Single mutations in a minibinder against an Aureispira SCP2 domain

A phenylalanine follows two methionines along one helix of the target, an SCP2 sterol-binding domain-containing protein from an unclassified Aureispira. Together with nearby valine and leucine side chains, these residues form a nonpolar patch bordered by polar groups, and a 93-residue minibinder was modelled against it. All structures and binding outcomes described here were computed, not measured.

Target sequence: MTAKEFILGFPDRINPESLEGKGDTCFHFKISGDGGGEFTAVIKGNEFSVVEGLENEAKCVITTSDKVLMAIINREQNPMTAVMFGKLKISNLNEMTKFAKPLGLM

Starting binder sequence: GPVEIDYEVAEDDDGEVIVNLEFKLDDITLPVFALGYKKEEIEDVLNGDIEAIVKFLEKMLKIVEKEGDDEEEEKYKKRFKKLLKKLKKLAKQ

Modelled complex:
């Protein structure tokens, strides 16, 4: 599964109950590599959508490579070391704490 | 104190934190990222307790040493170990 396929599939994998009480948000994903791209994930009300491209204003921007993202998802790369090695950038830690687990990123 | 710590902390509703740390000692700057801690588990580190910082960094080094194999990752590991060695000397003074 490519990083693009994984990100575009968020709405089908998210448990809607995990989003309750967390408020509206918008994430940008800037994923390098052949299996990557740029994506916008929006939570508005209880609806969760993902589109290709960078739309709206994001509260949090996740920047990484297709290989690093999938390694984290597959439990092959520790997300802590990915950040420490400069391979994963997270622009807003507060937003990340709210949504990391529902998104399967931590 | 001799070690400066710049940090950003985010806490979720369950009391777990994501913390972005930057340790500065002499000419060494070391960024460290940690998750899965309770706020009370990291408080002494954030307050600059040298013994707490040494214990925390020893635990993080074990994680860091299991991963990474390229030249830039090895440079990070060398900086990590150098900082930790200096901090251990300070903890004994």
């Amino acid at each position: 599964m490519t990083a693009k396929e994984f990100i575009l599939g968020f709405p089908d994998r998210i448990n809607p109950e995990s989003l309750e009480g967390k408020g509206d948000t918008c994430f940008h994903f800037k994923i390098s590599g052949d299996g990557g791209g740029e994506f916008t994930a929006v939570i508005k009300g209880n609806e969760f959508s993902v589109v290709e491209g960078l739309e709206n204003e994001a509260k949090c921007v996740i920047t990484t490579s297709d290989k690093v993202l999938m390694a984290i998802i597959n439990r092959e790369q520790n997300p802590m070391t990915a950040v420490m090695f400069g391979k994963l950038k997270i622009s807003n830690l507060n937003e990340m704490t709210k949504f990391a687990k529902p998104l399967g990123l931590m | 104190g001799p070690v400066e710590i710049d940090y950003e902390v985010a806490e979720d509703d369950d009391g777990e934190v994501i913390v972005n740390l930057e340790f500065k000692l002499d000419d060494i700057t070391l960024p460290v990222f940690a998750l899965g801690y309770k706020k009370e588990e990291i408080e002494d580190v954030l307050n600059g307790d040298i013994e707490a910082i040494v214990k925390f960094l020893e635990k993080m080094l074990k994680i860091v040493e299991k991963e990474g194999d390229d030249e830039e990752e090895e440079k990070y590991k060398k900086r990590f170990k150098k900082l930790l060695k200096k901090l251990k000397k300070l903890a004994k003074q």

In the starting model, the binder's first two strands lay against target Leu93, and its third covered target Met80, Val83, Met84 and Met106. Two binder helices and the loop between them met the target from Gln77 to Lys87, including Phe85. Each variant carried one mutation and was compared with the working design, meaning the best design up to that point.

(1) Lys81Arg exchanged one basic residue for another in the binder's third helix, where the lysine had no persistent contact with the target. The mutation probably improved binding, according to the prediction, and was carried forward in the working design. The arginine made no lasting contact either, so the interface offered no explanation for the gain.

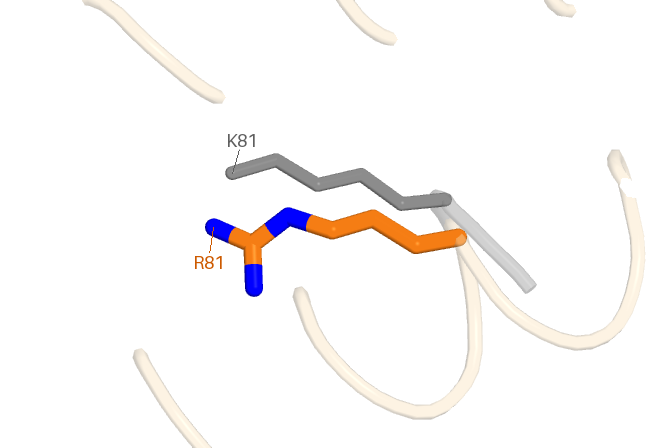
Binder mutation Lys81Arg, with the old side chain in gray and the new in orange; target residues, blue in close-ups, are too distant to appear here. Dashes in these pictures mark polar contacts in a single prediction; the text counts only contacts that most of the models share.

(2) Phe33Tyr added a hydroxyl to a third-strand ring that rested on target Met80, Val83 and Met106. Its effect on this binder was to lower predicted affinity. The tyrosine kept target Met80 and Val83 and reached Leu93, but both it and binder Leu35 lost target Met106. A polar group may have been hard to accommodate among these nonpolar side chains.

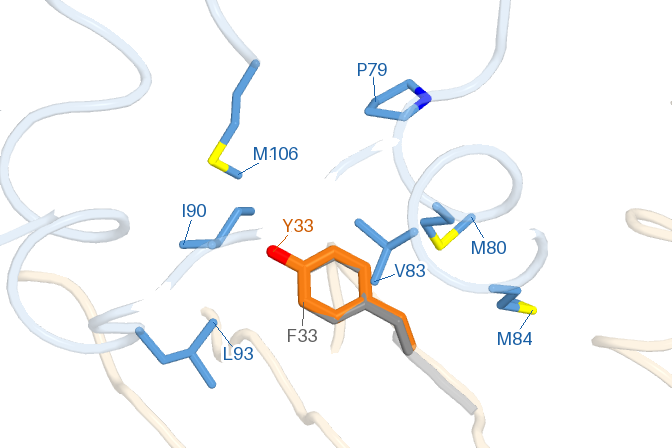
Binder mutation Phe33Tyr among target residues including Met80, Val83, Leu93 and Met106.

(3) Glu8Trp placed a large aromatic residue in the first strand, where the glutamate had lain against target Leu93. With this mutation, predicted binding went down. The tryptophan only grazed that leucine, which suggested that the rigid ring could not settle where the flexible glutamate had.

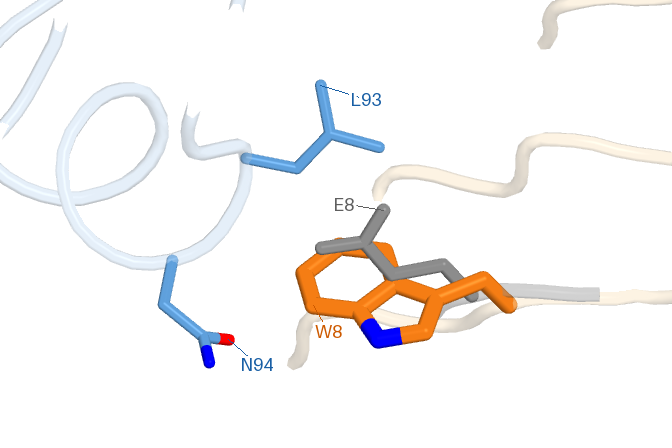
Binder mutation Glu8Trp beside target Leu93 and Asn94.

(4) Glu73Lys reversed the charge of a third-helix residue that touched target Phe85 and Lys87 and formed a salt bridge with the latter. The mutation was predicted to impair binding. The new lysine retained only the contact with target Phe85. The likely cost was the replacement of an attractive ion pair with two neighbouring positive charges.

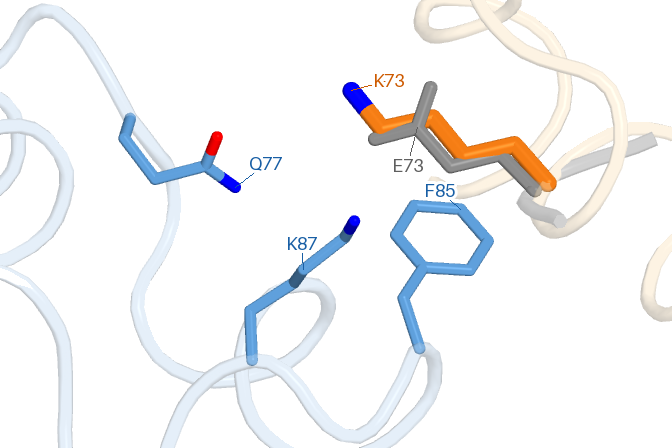
Binder mutation Glu73Lys with target Gln77, Phe85 and Lys87.

(5) Phe33Met substituted a flexible nonpolar chain for the ring that contacted target Met80, Val83 and Met106. In this binder, it lowered computed affinity. The methionine held the first two contacts but lost target Met106, as did binder Leu35. Binder Val64 also left target Met84, although binder Glu8 gained a hydrogen bond to the backbone of target Leu93. Nonpolar character alone apparently could not replace the breadth of the ring.

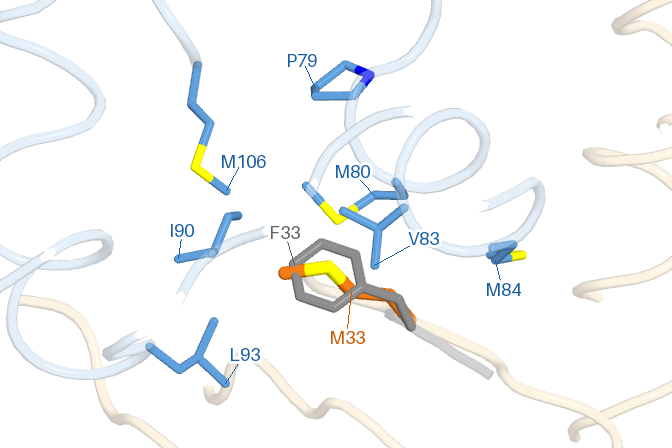
Binder mutation Phe33Met among target residues including Met80, Val83, Met84 and Met106.

(6) Glu73Tyr put a neutral aromatic residue in place of the glutamate that lay on target Phe85 and paired with target Lys87. Predicted binding went down sharply. The tyrosine still touched both residues and hydrogen-bonded to target Gln77, but could not form the salt bridge. Binder Glu72 paired with target Lys87 instead, and binder Asp12 met target Thr97. These additions seemingly did not offset the lost charge and extra bulk at position 73.

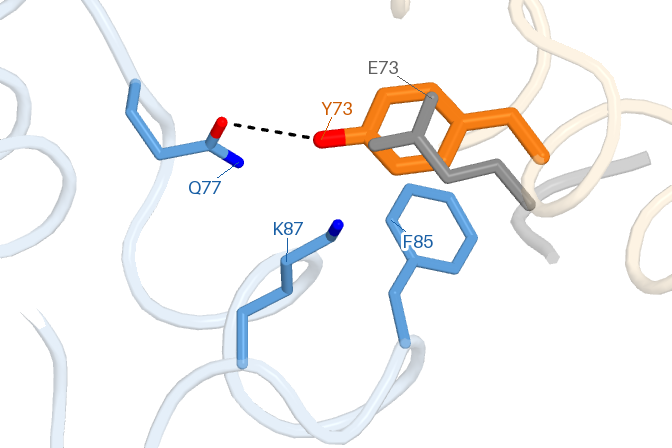
Binder mutation Glu73Tyr with target Gln77, Phe85 and Lys87.

(7) Lys77Asn shortened and neutralized a third-helix residue that only brushed target Phe85. The prediction was that it probably impaired binding. The asparagine made the same marginal contact, and binder Val64 gained one with target Thr81, so the contacts did not account for the decline.

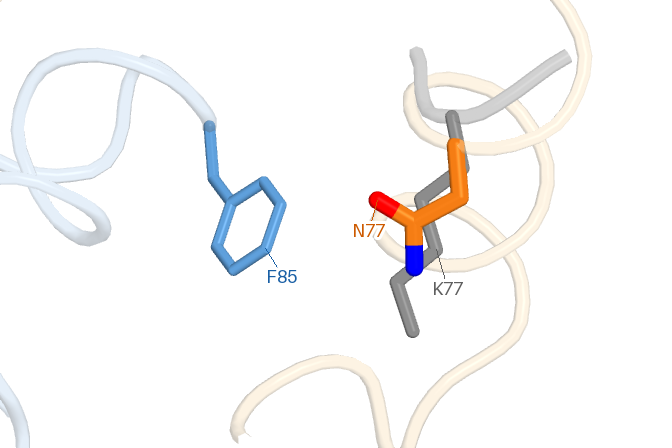
Binder mutation Lys77Asn near target Phe85.

(8) Val32Asp introduced a charge into the third strand, where the valine sat against target Met84. The result was a much lower predicted affinity. The aspartate scarcely reached target Val83 and Met84. Binder Glu8, Ala10 and Ile18 all lost target Leu93, while binder Val19 gained it and binder Phe33 gained target Met84. A carboxylate is costly to remove from water, and its arrival at a nonpolar surface probably shifted the binder's position.

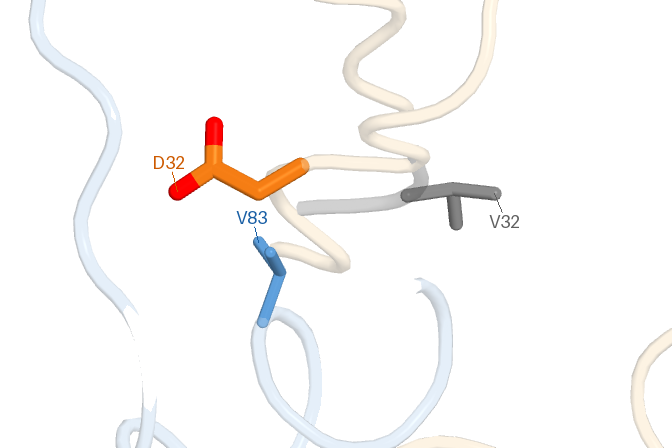
Binder mutation Val32Asp near target Val83, with the earlier binder superimposed on the new pose.

(9) Tyr76Glu replaced a third-helix ring that covered target Met84 and Phe85 with an acidic side chain. Modelled binding fell steeply. The glutamate kept only target Phe85, and the salt bridge between binder Asp70 and target Lys87 disappeared. Binder Phe80 came into contact with target Met84, but this apparently could not make up for the tyrosine's broad cover of both nonpolar residues.

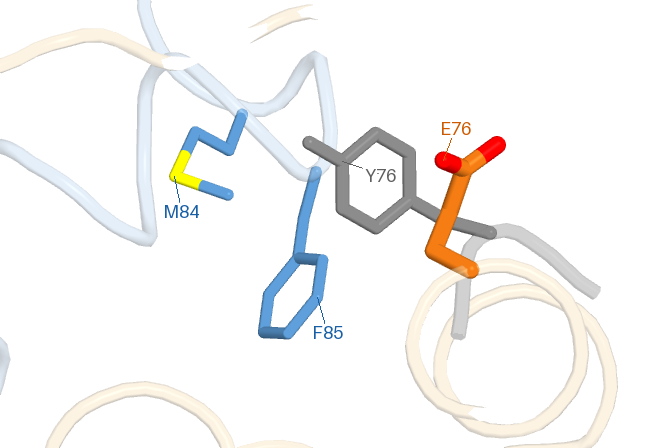
Binder mutation Tyr76Glu with target Met84 and Phe85.

(10) Leu35Ala trimmed a third-strand side chain that spanned target Pro79, Met80 and Met106. The mutation was predicted to weaken binding. The alanine reached only target Met80, and its single methyl group presumably left part of the patch uncovered.

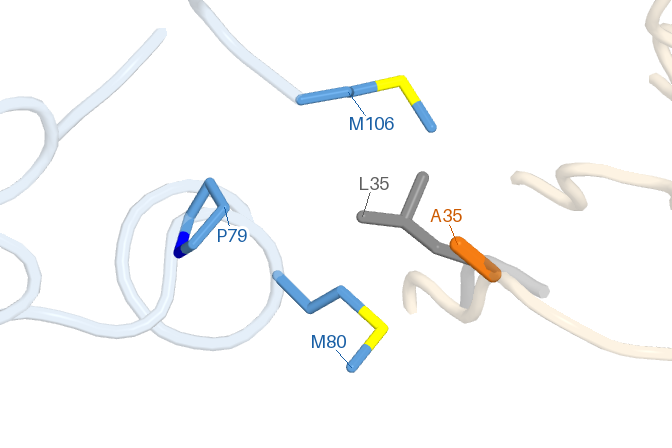
Binder mutation Leu35Ala with target Pro79, Met80 and Met106.

(11) Glu67Asp removed one methylene from a loop residue that hydrogen-bonded to target Gln77 and lay against target Asn78 and Thr81. It left predicted affinity about unchanged and was not retained. The aspartate hydrogen-bonded to target Thr81 and the Asn78 backbone, and touched target Thr81 and Phe85. One set of polar contacts seemed to substitute for another of similar value.

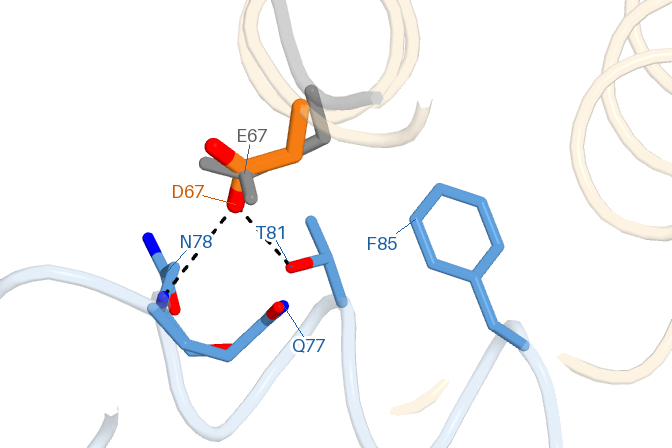
Binder mutation Glu67Asp with target Gln77, Asn78, Thr81 and Phe85.

(12) Leu35Phe placed an aromatic ring where the leucine met target Pro79, Met80 and Met106. Predicted binding went up, and the mutation joined Lys81Arg in the working design. The phenylalanine touched the same three target residues, so the gain probably came from covering them more fully. Together with the alanine variant, this suggested a preference for more nonpolar bulk here, and aromatic rings often pair well with methionine and proline.

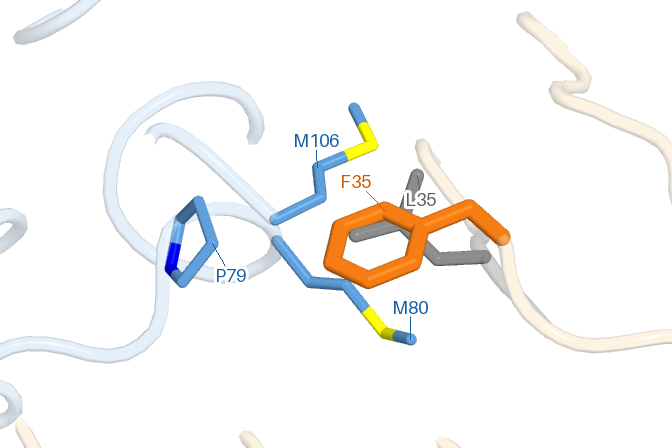
Binder mutation Leu35Phe with target Pro79, Met80 and Met106.

(13) Glu73Asp shortened the acidic residue that rested on target Phe85 and Lys87 and paired with the lysine's charge. By the prediction, it probably made no difference to binding, and the glutamate stayed. The aspartate preserved the salt bridge and the contact with target Phe85, while binder Asp69 also paired with target Lys87. Set beside the lysine and tyrosine variants, this implied that negative charge mattered more than length.

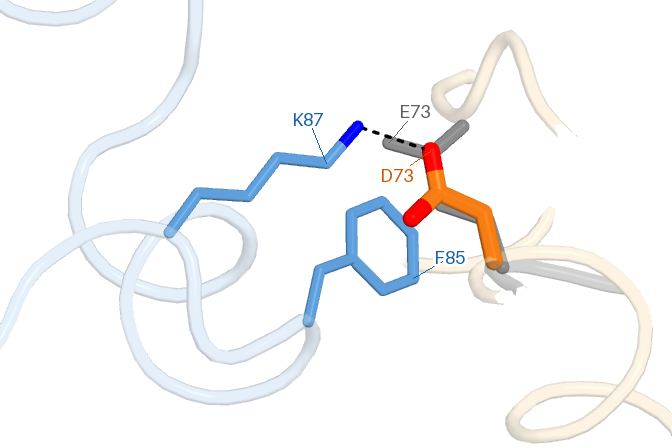
Binder mutation Glu73Asp with target Phe85 and Lys87.

(14) Glu67Ser put a small neutral residue in the loop, where the glutamate now hydrogen-bonded to target Gln77, Thr81 and the Asn78 backbone. It kept computed affinity roughly the same and was not adopted. The serine hydrogen-bonded only to target Thr81 and touched that residue and target Phe85. The glutamate's extra bonds may have been worth little because water could satisfy the same groups.

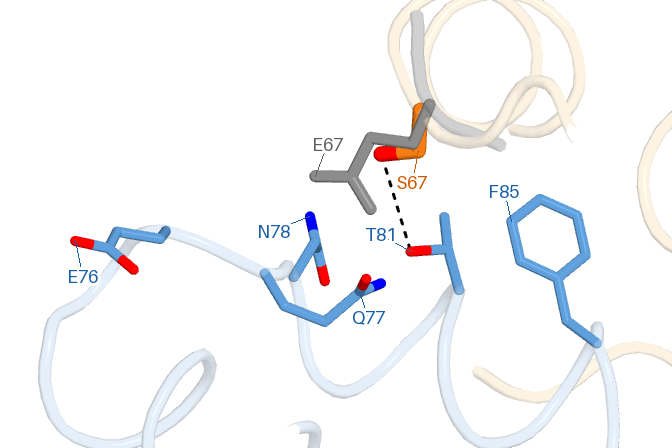
Binder mutation Glu67Ser with target Glu76, Gln77, Asn78, Thr81 and Phe85.

(15) Phe33Tyr was made again, now alongside binder Phe35, with the original ring still on target Met80, Val83 and Met106. Predicted binding went down. The tyrosine kept the first two contacts and lost target Met106. Every replacement at position 33 had shared that loss, making it a plausible common cause.

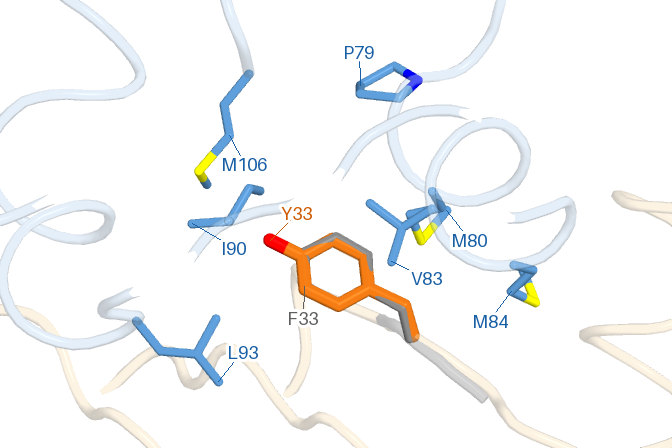
Binder mutation Phe33Tyr among target residues including Pro79, Met80, Val83 and Met106.

(16) Glu16Ser removed a second-strand carboxylate that lay just within reach of target Lys101. The mutation probably impaired binding, as modelled. The serine had no consistent contact with the target. A loose attraction between opposite charges may have been lost, although so marginal a contact gave only weak support for that reading.

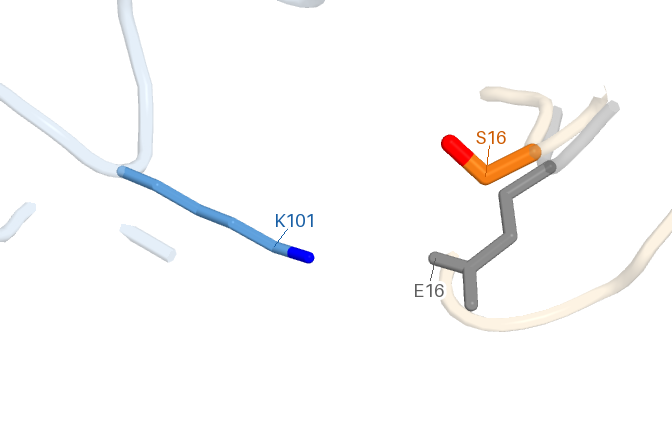
Binder mutation Glu16Ser near target Lys101.

(17) Val19Phe enlarged a second-strand residue that made glancing contact with target Leu93. Its effect was to lower predicted affinity. The phenylalanine likewise only skimmed that leucine, so the added bulk brought no new packing, and the contacts left the loss unexplained.

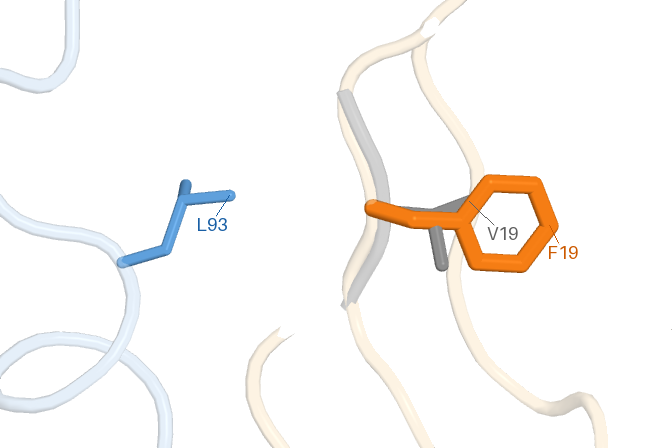
Binder mutation Val19Phe near target Leu93.

(18) Glu67Asp was repeated in the design containing binder Phe35, where the glutamate bonded to target Gln77, Thr81 and the Asn78 backbone. Predicted binding stayed about where it was, and the working design was unchanged. The aspartate gave up target Gln77, kept the other two hydrogen bonds and touched target Phe85, again suggesting that this loop position tolerated different polar side chains.

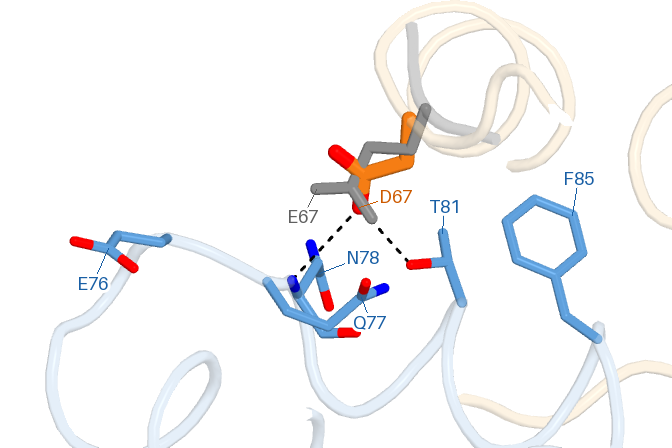
Binder mutation Glu67Asp with target Glu76, Gln77, Asn78, Thr81 and Phe85.

The best design overall combined Lys81Arg and Leu35Phe. It was predicted to bind far better than the starting design, and its interface was modelled with confidence.

Final binder sequence: GPVEIDYEVAEDDDGEVIVNLEFKLDDITLPVFAFGYKKEEIEDVLNGDIEAIVKFLEKMLKIVEKEGDDEEEEKYKKRFRKLLKKLKKLAKQ

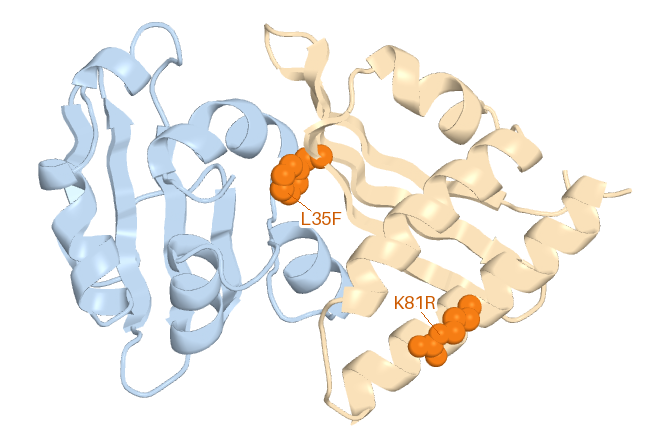
The whole final complex, with the target in pale blue, the binder in pale orange and the side chains introduced by Lys81Arg and Leu35Phe as orange spheres.

Against this target, the predictions favored close nonpolar cover of the methionine-rich patch. Binder Phe33 and Phe35 shared target Met80 and Met106, with position 33 preferring phenylalanine to tyrosine or methionine, and position 35 improving from alanine through leucine to phenylalanine. Binder Val32 covered target Met84, while binder Tyr76 and the untested Val64 covered target Met84 and Phe85. Binder Glu8, Ala10, Ile18 and Asn20 lay around target Leu93.

At the polar border, the predictions favored an acid of either length at binder position 73, facing target Lys87 alongside binder Asp70. Binder position 67 accepted glutamate, aspartate or serine about equally. Binder Arg81, Lys77 and Glu16 were preferred to the alternatives tried, despite having little or no target contact. The changes most to be avoided, by prediction, were an acid in place of binder Val32 or Tyr76 and a tyrosine in place of the acid at position 73. A positive charge at binder position 73 was also disfavored, as were large rings at positions 8 and 19, where they hardly reached the target.